# Reading an antibody interface with a fungal protein phosphatase 5

The starting design is an antibody Fv that sits across helices and an adjoining loop in a segment of serine/threonine-protein phosphatase 5 from Fungi incertae sedis.

Target sequence: MSSSNETRTSIEIAEEIKKQANTLFAEKKYLKAIEEYTKAIELNPNVPAYYTNRAQCYILTEGYGAAIM

Starting design: VH: EVQLVESGGGLIQPGGSLRLSCAASGLTIRYYPMSWVRQAPGKGLEWVSVILDNGNTYYADSVKGRFTISRDNSKNTLYLQMNSLRAEDTAVYYCARDIAYRPSWGQGTLVTVSS VL: DIQMTQSPSSLSASVGDRVTITCQASQDIGTKLNWYQQKPGKAPKLLIYDASSLETGVPSRFSGSGSGTDFTFTISSLQPEDIATYYCQQLKYFPLTFGQGTRLEIK

In silico complex, binder last:
Amino acid sequence: MSSSNETRTSIEIAEEIKKQANTLFAEKKYLKAIEEYTKAIELNPNVPAYYTNRAQCYILTEGYGAAIM
Amino acid sequence: EVQLVESGGGLIQPGGSLRLSCAASGLTIRYYPMSWVRQAPGKGLEWVSVILDNGNTYYADSVKGRFTISRDNSKNTLYLQMNSLRAEDTAVYYCARDIAYRPSWGQGTLVTVSS
Amino acid sequence: DIQMTQSPSSLSASVGDRVTITCQASQDIGTKLNWYQQKPGKAPKLLIYDASSLETGVPSRFSGSGSGTDFTFTISSLQPEDIATYYCQQLKYFPLTFGQGTRLEIK
């Protein structure tokens, strides 16, 4: 319960960044979305959705990122 | 501030081995594709290898079976193990961190393979 | 492997000139092409990614265009500091091959 404000803040910041990445994804700005999902991963690395969302962006960019699964 | 610092280059005889290191700061290498690119003196750039964030690895045909890319996430360090070295492996070796197909590069380390 | 062919191999131009370098892929790579500048003794620097997007901090005189197999890199008004070798790289399929490079000299 008494996780530090910094710990809870990092989780909350990661979720806000994921929301920004989702907006970029909806706008089909996949390269920018990859950057934002990666920032969310750096802040809170144990959320599977951040990785799967980023992987989808890599697939949709149609580069070598299709090998990222 | 992101930094990539290569080390481990030097002079080695043909058939020898070297391990290159790329120490990263300002990022956690586990979350990015990491690659090696080399440049022979006076020549162009040649892609060598990549390790993806999922751990999958890919190599140029010229180095397959001789070079191994790896990373130690606890040290935030990328490696290139180079075995059975040949004169044509002489080059500056750069490491690179990629994000969304936008690599940033270290400053390189020189490997010279000569009798 | 995808072969990347740059033209010309070298060129000489005056300050203020428009400079154009082309890169041809041996098969369709969509827009997955980067352009790099490399000055002597330095690591390559990314200028253009995804065929036409300008990297942060890169002057607007640099531009890229094209898709599929034919790509163009342009310097709209050459500056003295643009002396370098320029490389394209495709990022569609492994191995992520580079062009042979274009050496740019200023007269």

All structures and binding outcomes here are computed predictions, not measurements. Numbering is sequential along each chain. Binder residues carry VH or VL, and all others belong to the target.

In the heavy chain's third loop, VH A100 lies against target L31 and I34, VH Y101 reaches from L31 to the loop around Y64, and VH R102 pairs with E35. VH Y31 and VH Y32 meet the helix bearing E42, while VL L91, VL F94 and VL L96 gather around Y64. Each variant is compared with the reference, the best design so far.

## 1. VH Y32F + VH Y101F + VL Y49R

Can you estimate whether these substitutions improve, impair or maintain binding?

Result: They likely impair it greatly.

The phenylalanines lack the hydroxyls that can link VH Y32 to target E42 and VH Y101 to T61, and arginine brings charge beside hydrophobic L31. No reliable pose emerges, and the effects cannot be separated.

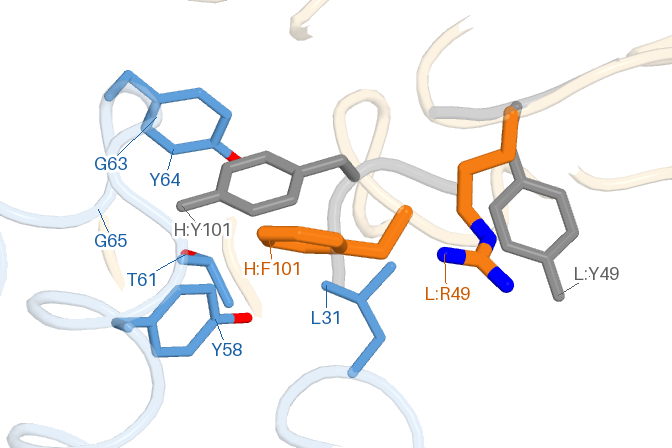
VH Y101F + VL Y49R are laid onto the reference pose near target L31, Y58 and T61, with old side chains gray, new ones orange and target residues blue. These views use one predicted model apiece and draw its polar contacts as dashes; a bond that most other predictions lack is treated as absent in the text.

## 2. VH Y32F + VH Y101I + VL F94Y

Does this combination hurt binding?

Result: Yes, predicted binding suffers badly.

Isoleucine replaces the broad ring at VH 101, VH 32 loses its hydroxyl, and VL 94 gains one near target Y64. Lost ring packing may matter, but the complex is too uncertain to tell.

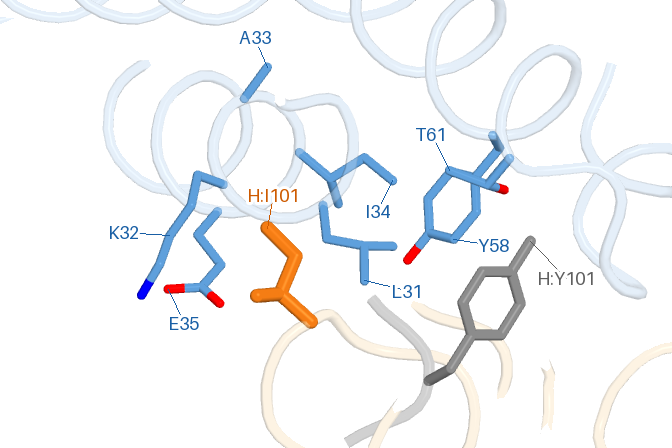
VH Y101I is overlaid on the reference pose beside target L31, Y58 and T61.

## 3. VH Y101R + VH R102N + VL L96N

Do these changes make the binder stickier?

Result: No, it is predicted to be far less sticky.

Neutral asparagine cannot keep the salt bridge from VH 102 to target E35, and polar side chains replace others that lay against Y64. Any of these could contribute, and the binder finds no dependable placement.

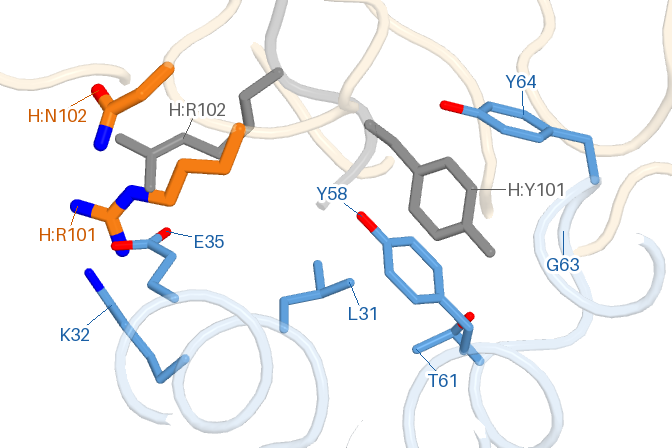
VH Y101R + VH R102N are superimposed on the reference pose near target L31, E35 and Y64.

## 4. VH Y31H + VH Y101H + VL K92T

Could you assess whether this makes a better or a worse binder?

Result: A much worse binder, by prediction.

Histidine offers less surface than the tyrosines lying against target I41 and L31, and threonine shortens a side chain beside E62. Without a trustworthy pose, these remain only possible causes.

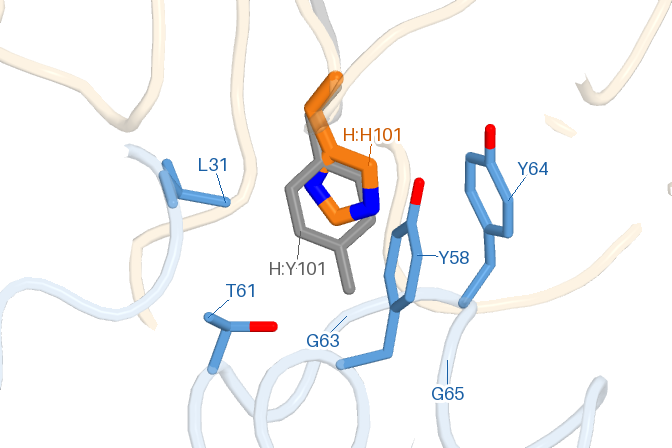
VH Y101H is shown with target L31, Y58, T61 and Y64.

## 5. VH Y101N + VL L91V + VL L96G

Would these substitutions make the binder better?

Result: Probably not; it looks far worse.

Each shrinks a side chain that touches target Y64, plausibly stripping away that ring's surroundings, though the new arrangement is unresolved. Every variant so far alters VH Y101, but none does so alone.

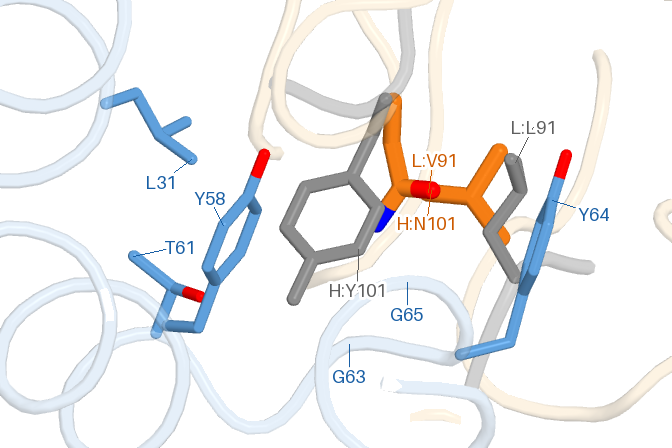
VH Y101N + VL L91V appear beside target Y58, G63 and Y64.

## 6. VH A100L

Do you expect VH A100L to improve, impair or maintain binding?

Result: It likely impairs binding severely.

Alanine tucks its methyl group against target L31 and I34 while its backbone hydrogen-bonds to target Y58. Leucine yields no convincing complex, which suggests that this hydrophobic spot lacks room for it. The starting design remains the reference.

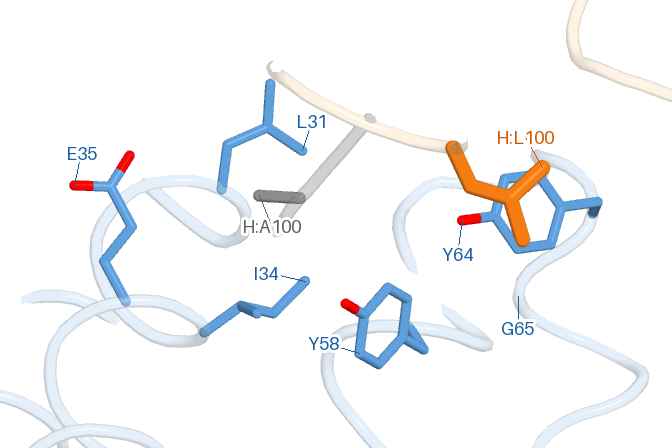
VH A100L is laid onto the reference pose among target L31, I34 and Y58.

## 7. VL K32L

Does VL K32L hurt binding?

Result: No, it is predicted to help greatly, and this variant becomes the reference.

Lysine lies along target T61, E62 and G63 and hydrogen-bonds to the T61 backbone. Leucine only grazes them. Meanwhile VL K92 trades its packing and backbone hydrogen bond with E62 for a salt bridge, and VH R102 settles against E35. The gain may come from these adjustments, or from no longer shielding a charged lysine from water.

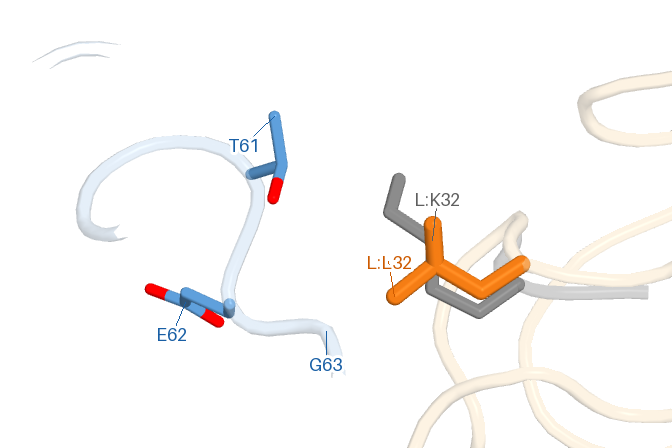
VL K32L is shown next to target T61, E62 and G63.

## 8. VH Y101F

Does VH Y101F alone make the binder stickier?

Result: No, it is modelled as less sticky.

The ring still meets target L31, Y58, G63 and Y64, but the hydrogen bonds to T61 and the G63 and G65 backbones disappear. Farther away, VH T28 loses its bonds to E42. The hydroxyl thus seems useful in this reference, probably by securing the target loop.

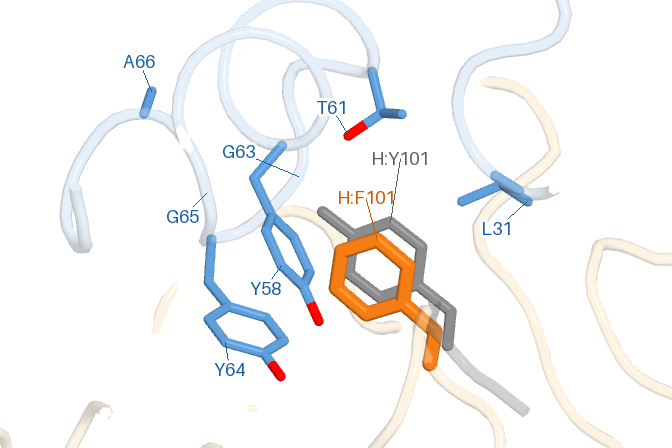
VH Y101F appears with target L31, Y58, T61, G63 and G65.

## 9. VH Y31F + VH L52F + VL F94M

Would you judge this a better or a worse binder?

Result: A better binder in the prediction, and all three substitutions carry forward.

Each position keeps its partners: VH F31 has target I41, E42 and P45, VH F52 has Y64, A67 and I68, and VL M94 has Y64. VL K92 regains its bond to the E62 backbone, while VH T28 loses its bonds to E42. A closer hydrophobic fit is plausible, but the contacts single out no cause.

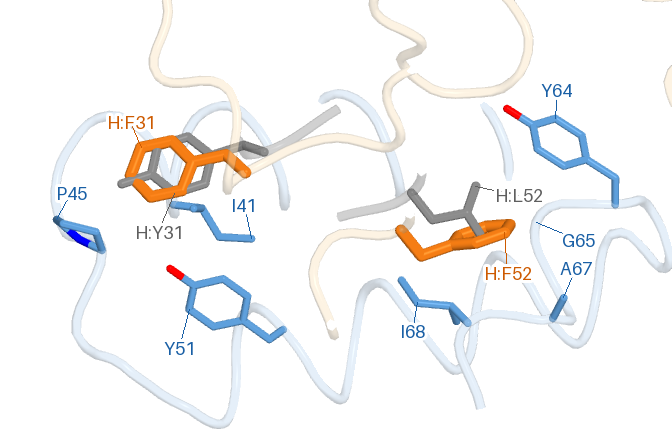
VH Y31F + VH L52F are shown with target I41, P45, Y64, A67 and I68.

## 10. VL D50G

Would VL D50G make the binder better?

Result: Probably not; predicted binding is worse.

Although charged, aspartate provides a surface for target L31 to rest on. Glycine has no side chain and makes no lasting contact. Lost packing or a looser binder loop could explain the decline.

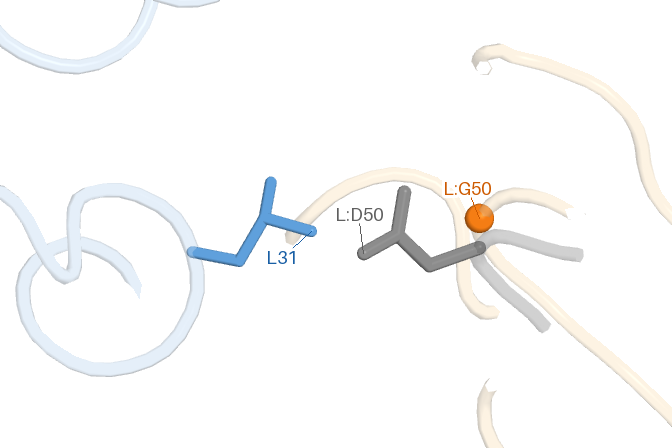
VL D50G is shown beside target L31.

## 11. VL L32V + VL M94F + VL L96I

Can you estimate whether this set improves, impairs or maintains binding?

Result: It likely impairs binding sharply.

VL V32 rests on target G63, VL F94 on Y64 and A67, and VL I96 on Y64. VH Y101 even gains a bond to the G63 backbone. These contacts do not explain the drop, a reminder that swaps among hydrophobic residues need not be harmless.

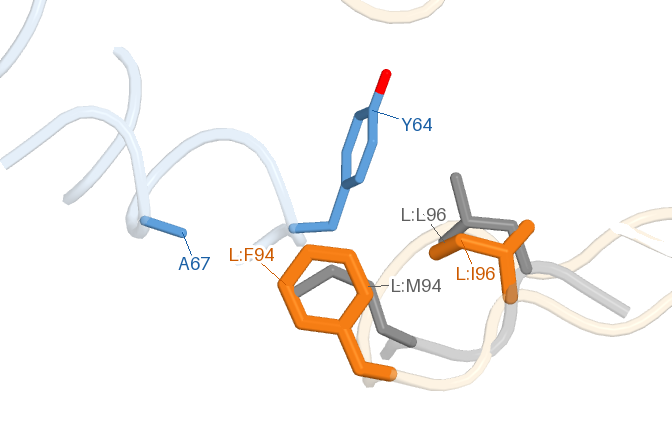
VL M94F + VL L96I appear with target Y64 and A67.

## 12. VH V50G + VL K92V + VL M94V

Do these substitutions hurt binding?

Result: Yes, they are expected to hurt it greatly.

Valine at VL 92 cannot form the salt bridge to target E62, and the other changes remove bulk near Y64. Both losses could matter, but the binder cannot be placed with confidence.

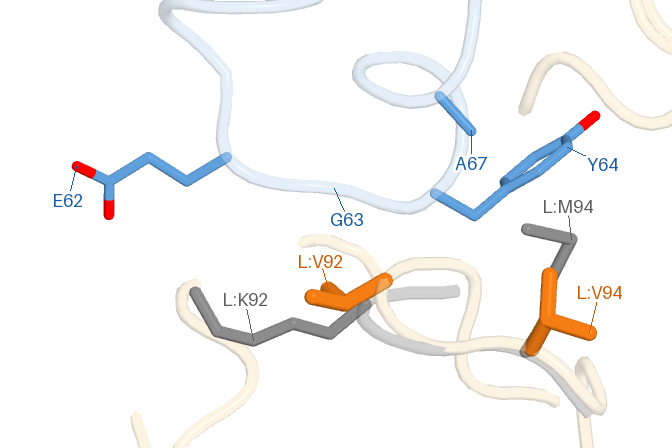
VL K92V + VL M94V are overlaid on the reference pose near target E62 and Y64.

## 13. VH R102K

Does VH R102K make the binder stickier?

Result: No, it is computed to be far less sticky.

Arginine both leans on target E35 and forms a salt bridge with it. Lysine keeps the charge yet gives no reliable pose. Arginine's reach and flat, hydrogen-bonding guanidinium group may therefore matter beyond charge alone.

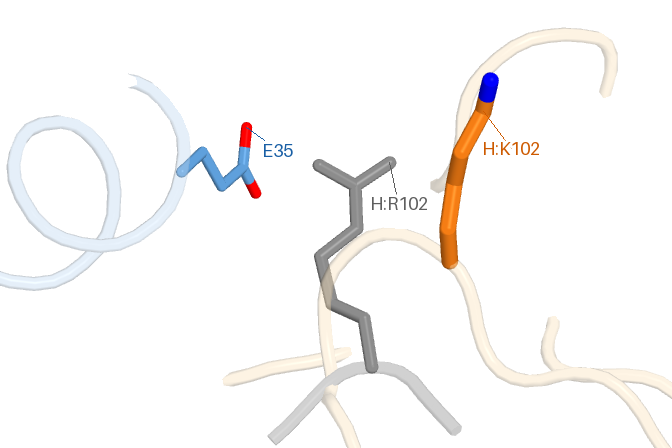
VH R102K is superimposed on the reference pose beside target E35.

## 14. VH Y101F + VL D50I + VL Y93P

Could you assess whether these changes give a better or a worse binder?

Result: A better binder, as modelled, and it becomes the reference.

VL I50 meets target L31 with a hydrophobic side chain in place of an acid. VL P93 brushes G65, where tyrosine had no steady contact, and may stiffen its own loop. VH F101 keeps most of its packing but loses the hydroxyl's bonds. Elsewhere, VH F52 and VH N54 shift from I68 to M69, and VH N56 bonds to the I68 backbone.

VH Y101F was unfavorable alone in an earlier reference, so its companions or the changed background may compensate.

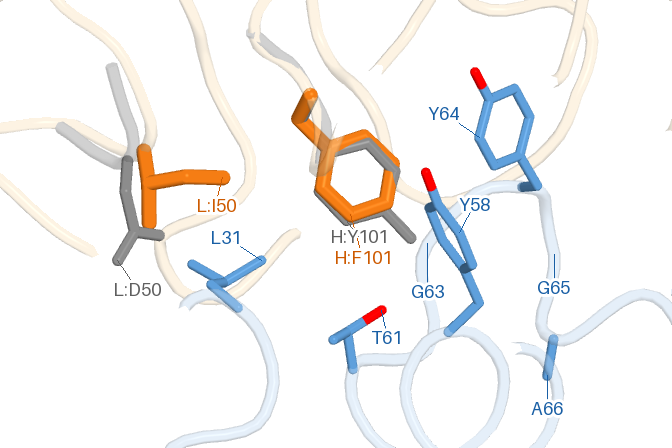
VH Y101F + VL D50I are shown with target L31, Y58, T61 and Y64.

## 15. VL L91P

Would VL L91P make the binder better?

Result: Probably not; it looks much worse.

VL L91 forms a backbone-to-backbone hydrogen bond with target Y64. Proline restricts backbone geometry and lacks an amide hydrogen, so it may distort the loop making this bond. No dependable pose is available to check that.

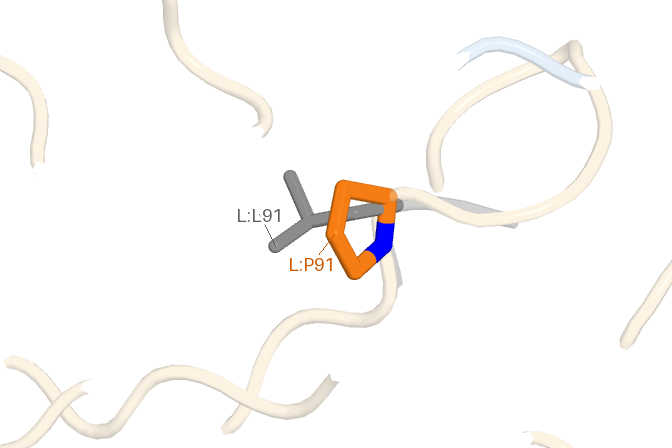
VL L91P is shown with no target residue near enough to draw.

## 16. VL M94F

Do you expect VL M94F alone to improve, impair or maintain binding?

Result: It likely impairs binding.

Methionine touches target Y64, while phenylalanine also reaches G65 and I68. Heavy-chain contacts rearrange: VH D53 and VH D98 gain some, but VH N56 loses its bond to I68 and VH Y58 leaves A67. Flexible methionine may fit this setting with less disturbance than a rigid ring.

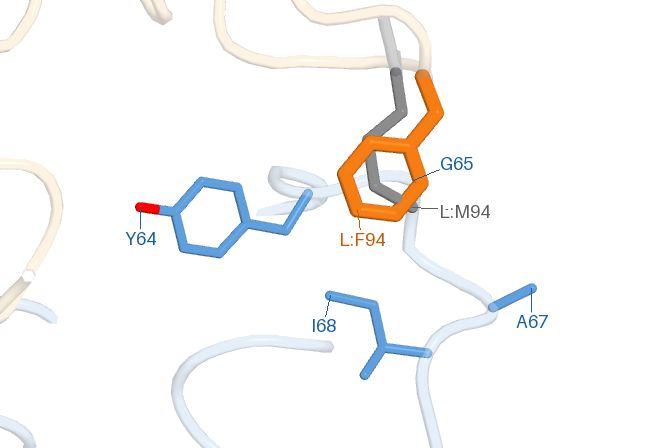
VL M94F appears among target Y64, G65, A67 and I68.

## 17. VH P33R

Does VH P33R hurt binding?

Result: Yes, predicted binding falls steeply.

Proline only skims target Y58 and Y64, whereas arginine presses on both and bonds to the Y64 backbone. However, VH F52 and VH N54 lose M69, and VH N56 loses I68. A bulky, partly buried charge or the loss of proline's rigidity may cost more than the new contacts return.

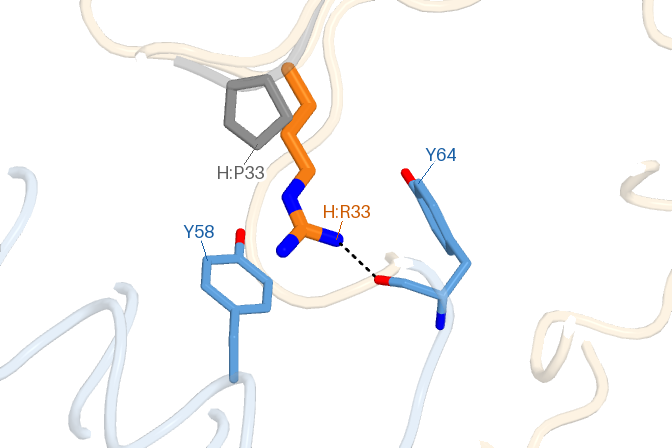
VH P33R is shown against target Y58 and Y64.

## 18. VH F52L + VH F101Q + VL K92S

Does this combination make the binder stickier?

Result: No, it is expected to be far less sticky.

Aromatic rings flanking target Y64 are removed, along with the charge that pairs with E62. The binding arrangement is uncertain, so no single loss can be blamed.

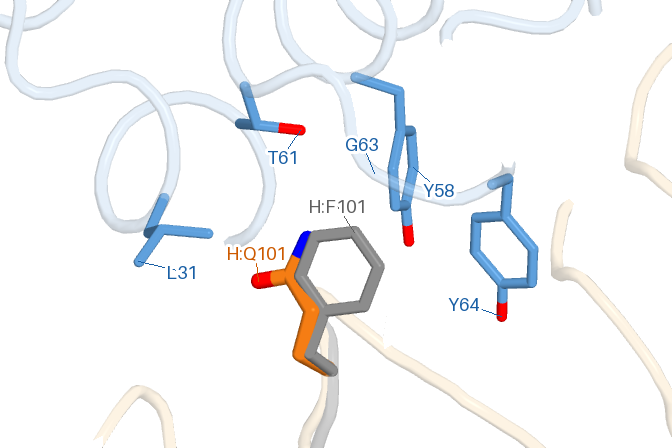
VH F101Q is laid onto the reference pose near target L31, Y58 and Y64.

## The final design and what the target wants

The best design is variant 14, predicted to bind far better than the start. It carries VH Y31F + VH L52F + VH Y101F and VL K32L + VL D50I + VL Y93P + VL F94M.

Final design: VH: EVQLVESGGGLIQPGGSLRLSCAASGLTIRFYPMSWVRQAPGKGLEWVSVIFDNGNTYYADSVKGRFTISRDNSKNTLYLQMNSLRAEDTAVYYCARDIAFRPSWGQGTLVTVSS VL: DIQMTQSPSSLSASVGDRVTITCQASQDIGTLLNWYQQKPGKAPKLLIYIASSLETGVPSRFSGSGSGTDFTFTISSLQPEDIATYYCQQLKPMPLTFGQGTRLEIK

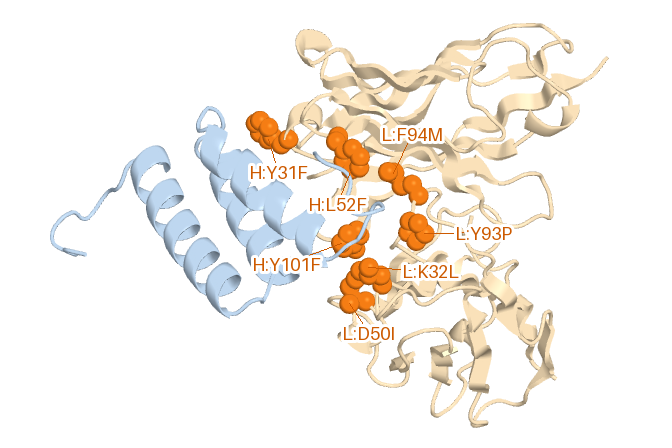
The final complex shows the target in pale blue, the binder in pale orange and side chains that differ from the start as orange spheres.

The predictions favor fitted hydrophobic surfaces around target L31 and Y64. An aromatic ring at VH 101 spans both, with tyrosine preferred in the only isolated comparison and phenylalanine workable in combination. Near L31, they favor small alanine at VH 100 and a packing side chain such as isoleucine at VL 50. Around Y64, the best design uses VH F52, VL M94 and VL L96, with hydrogen bonds from VH D98 and the VL L91 backbone. At VL 32, leucine is strongly preferred to lysine.

Around this core, the favored design keeps salt bridges from VH R102 to E35, VL K92 to E62 and VH D53 to R54, although only the first was tested alone. Aromatic residues at VH 31 and VH 32 cover the helix near E42.

The predictions argue against leucine at VH 100, lysine at VH 102, arginine at VH 33, glycine at VL 50, proline at VL 91 and a return to phenylalanine at VL 94. They appear to reward side chains that fit the existing interface more than those that simply add contacts.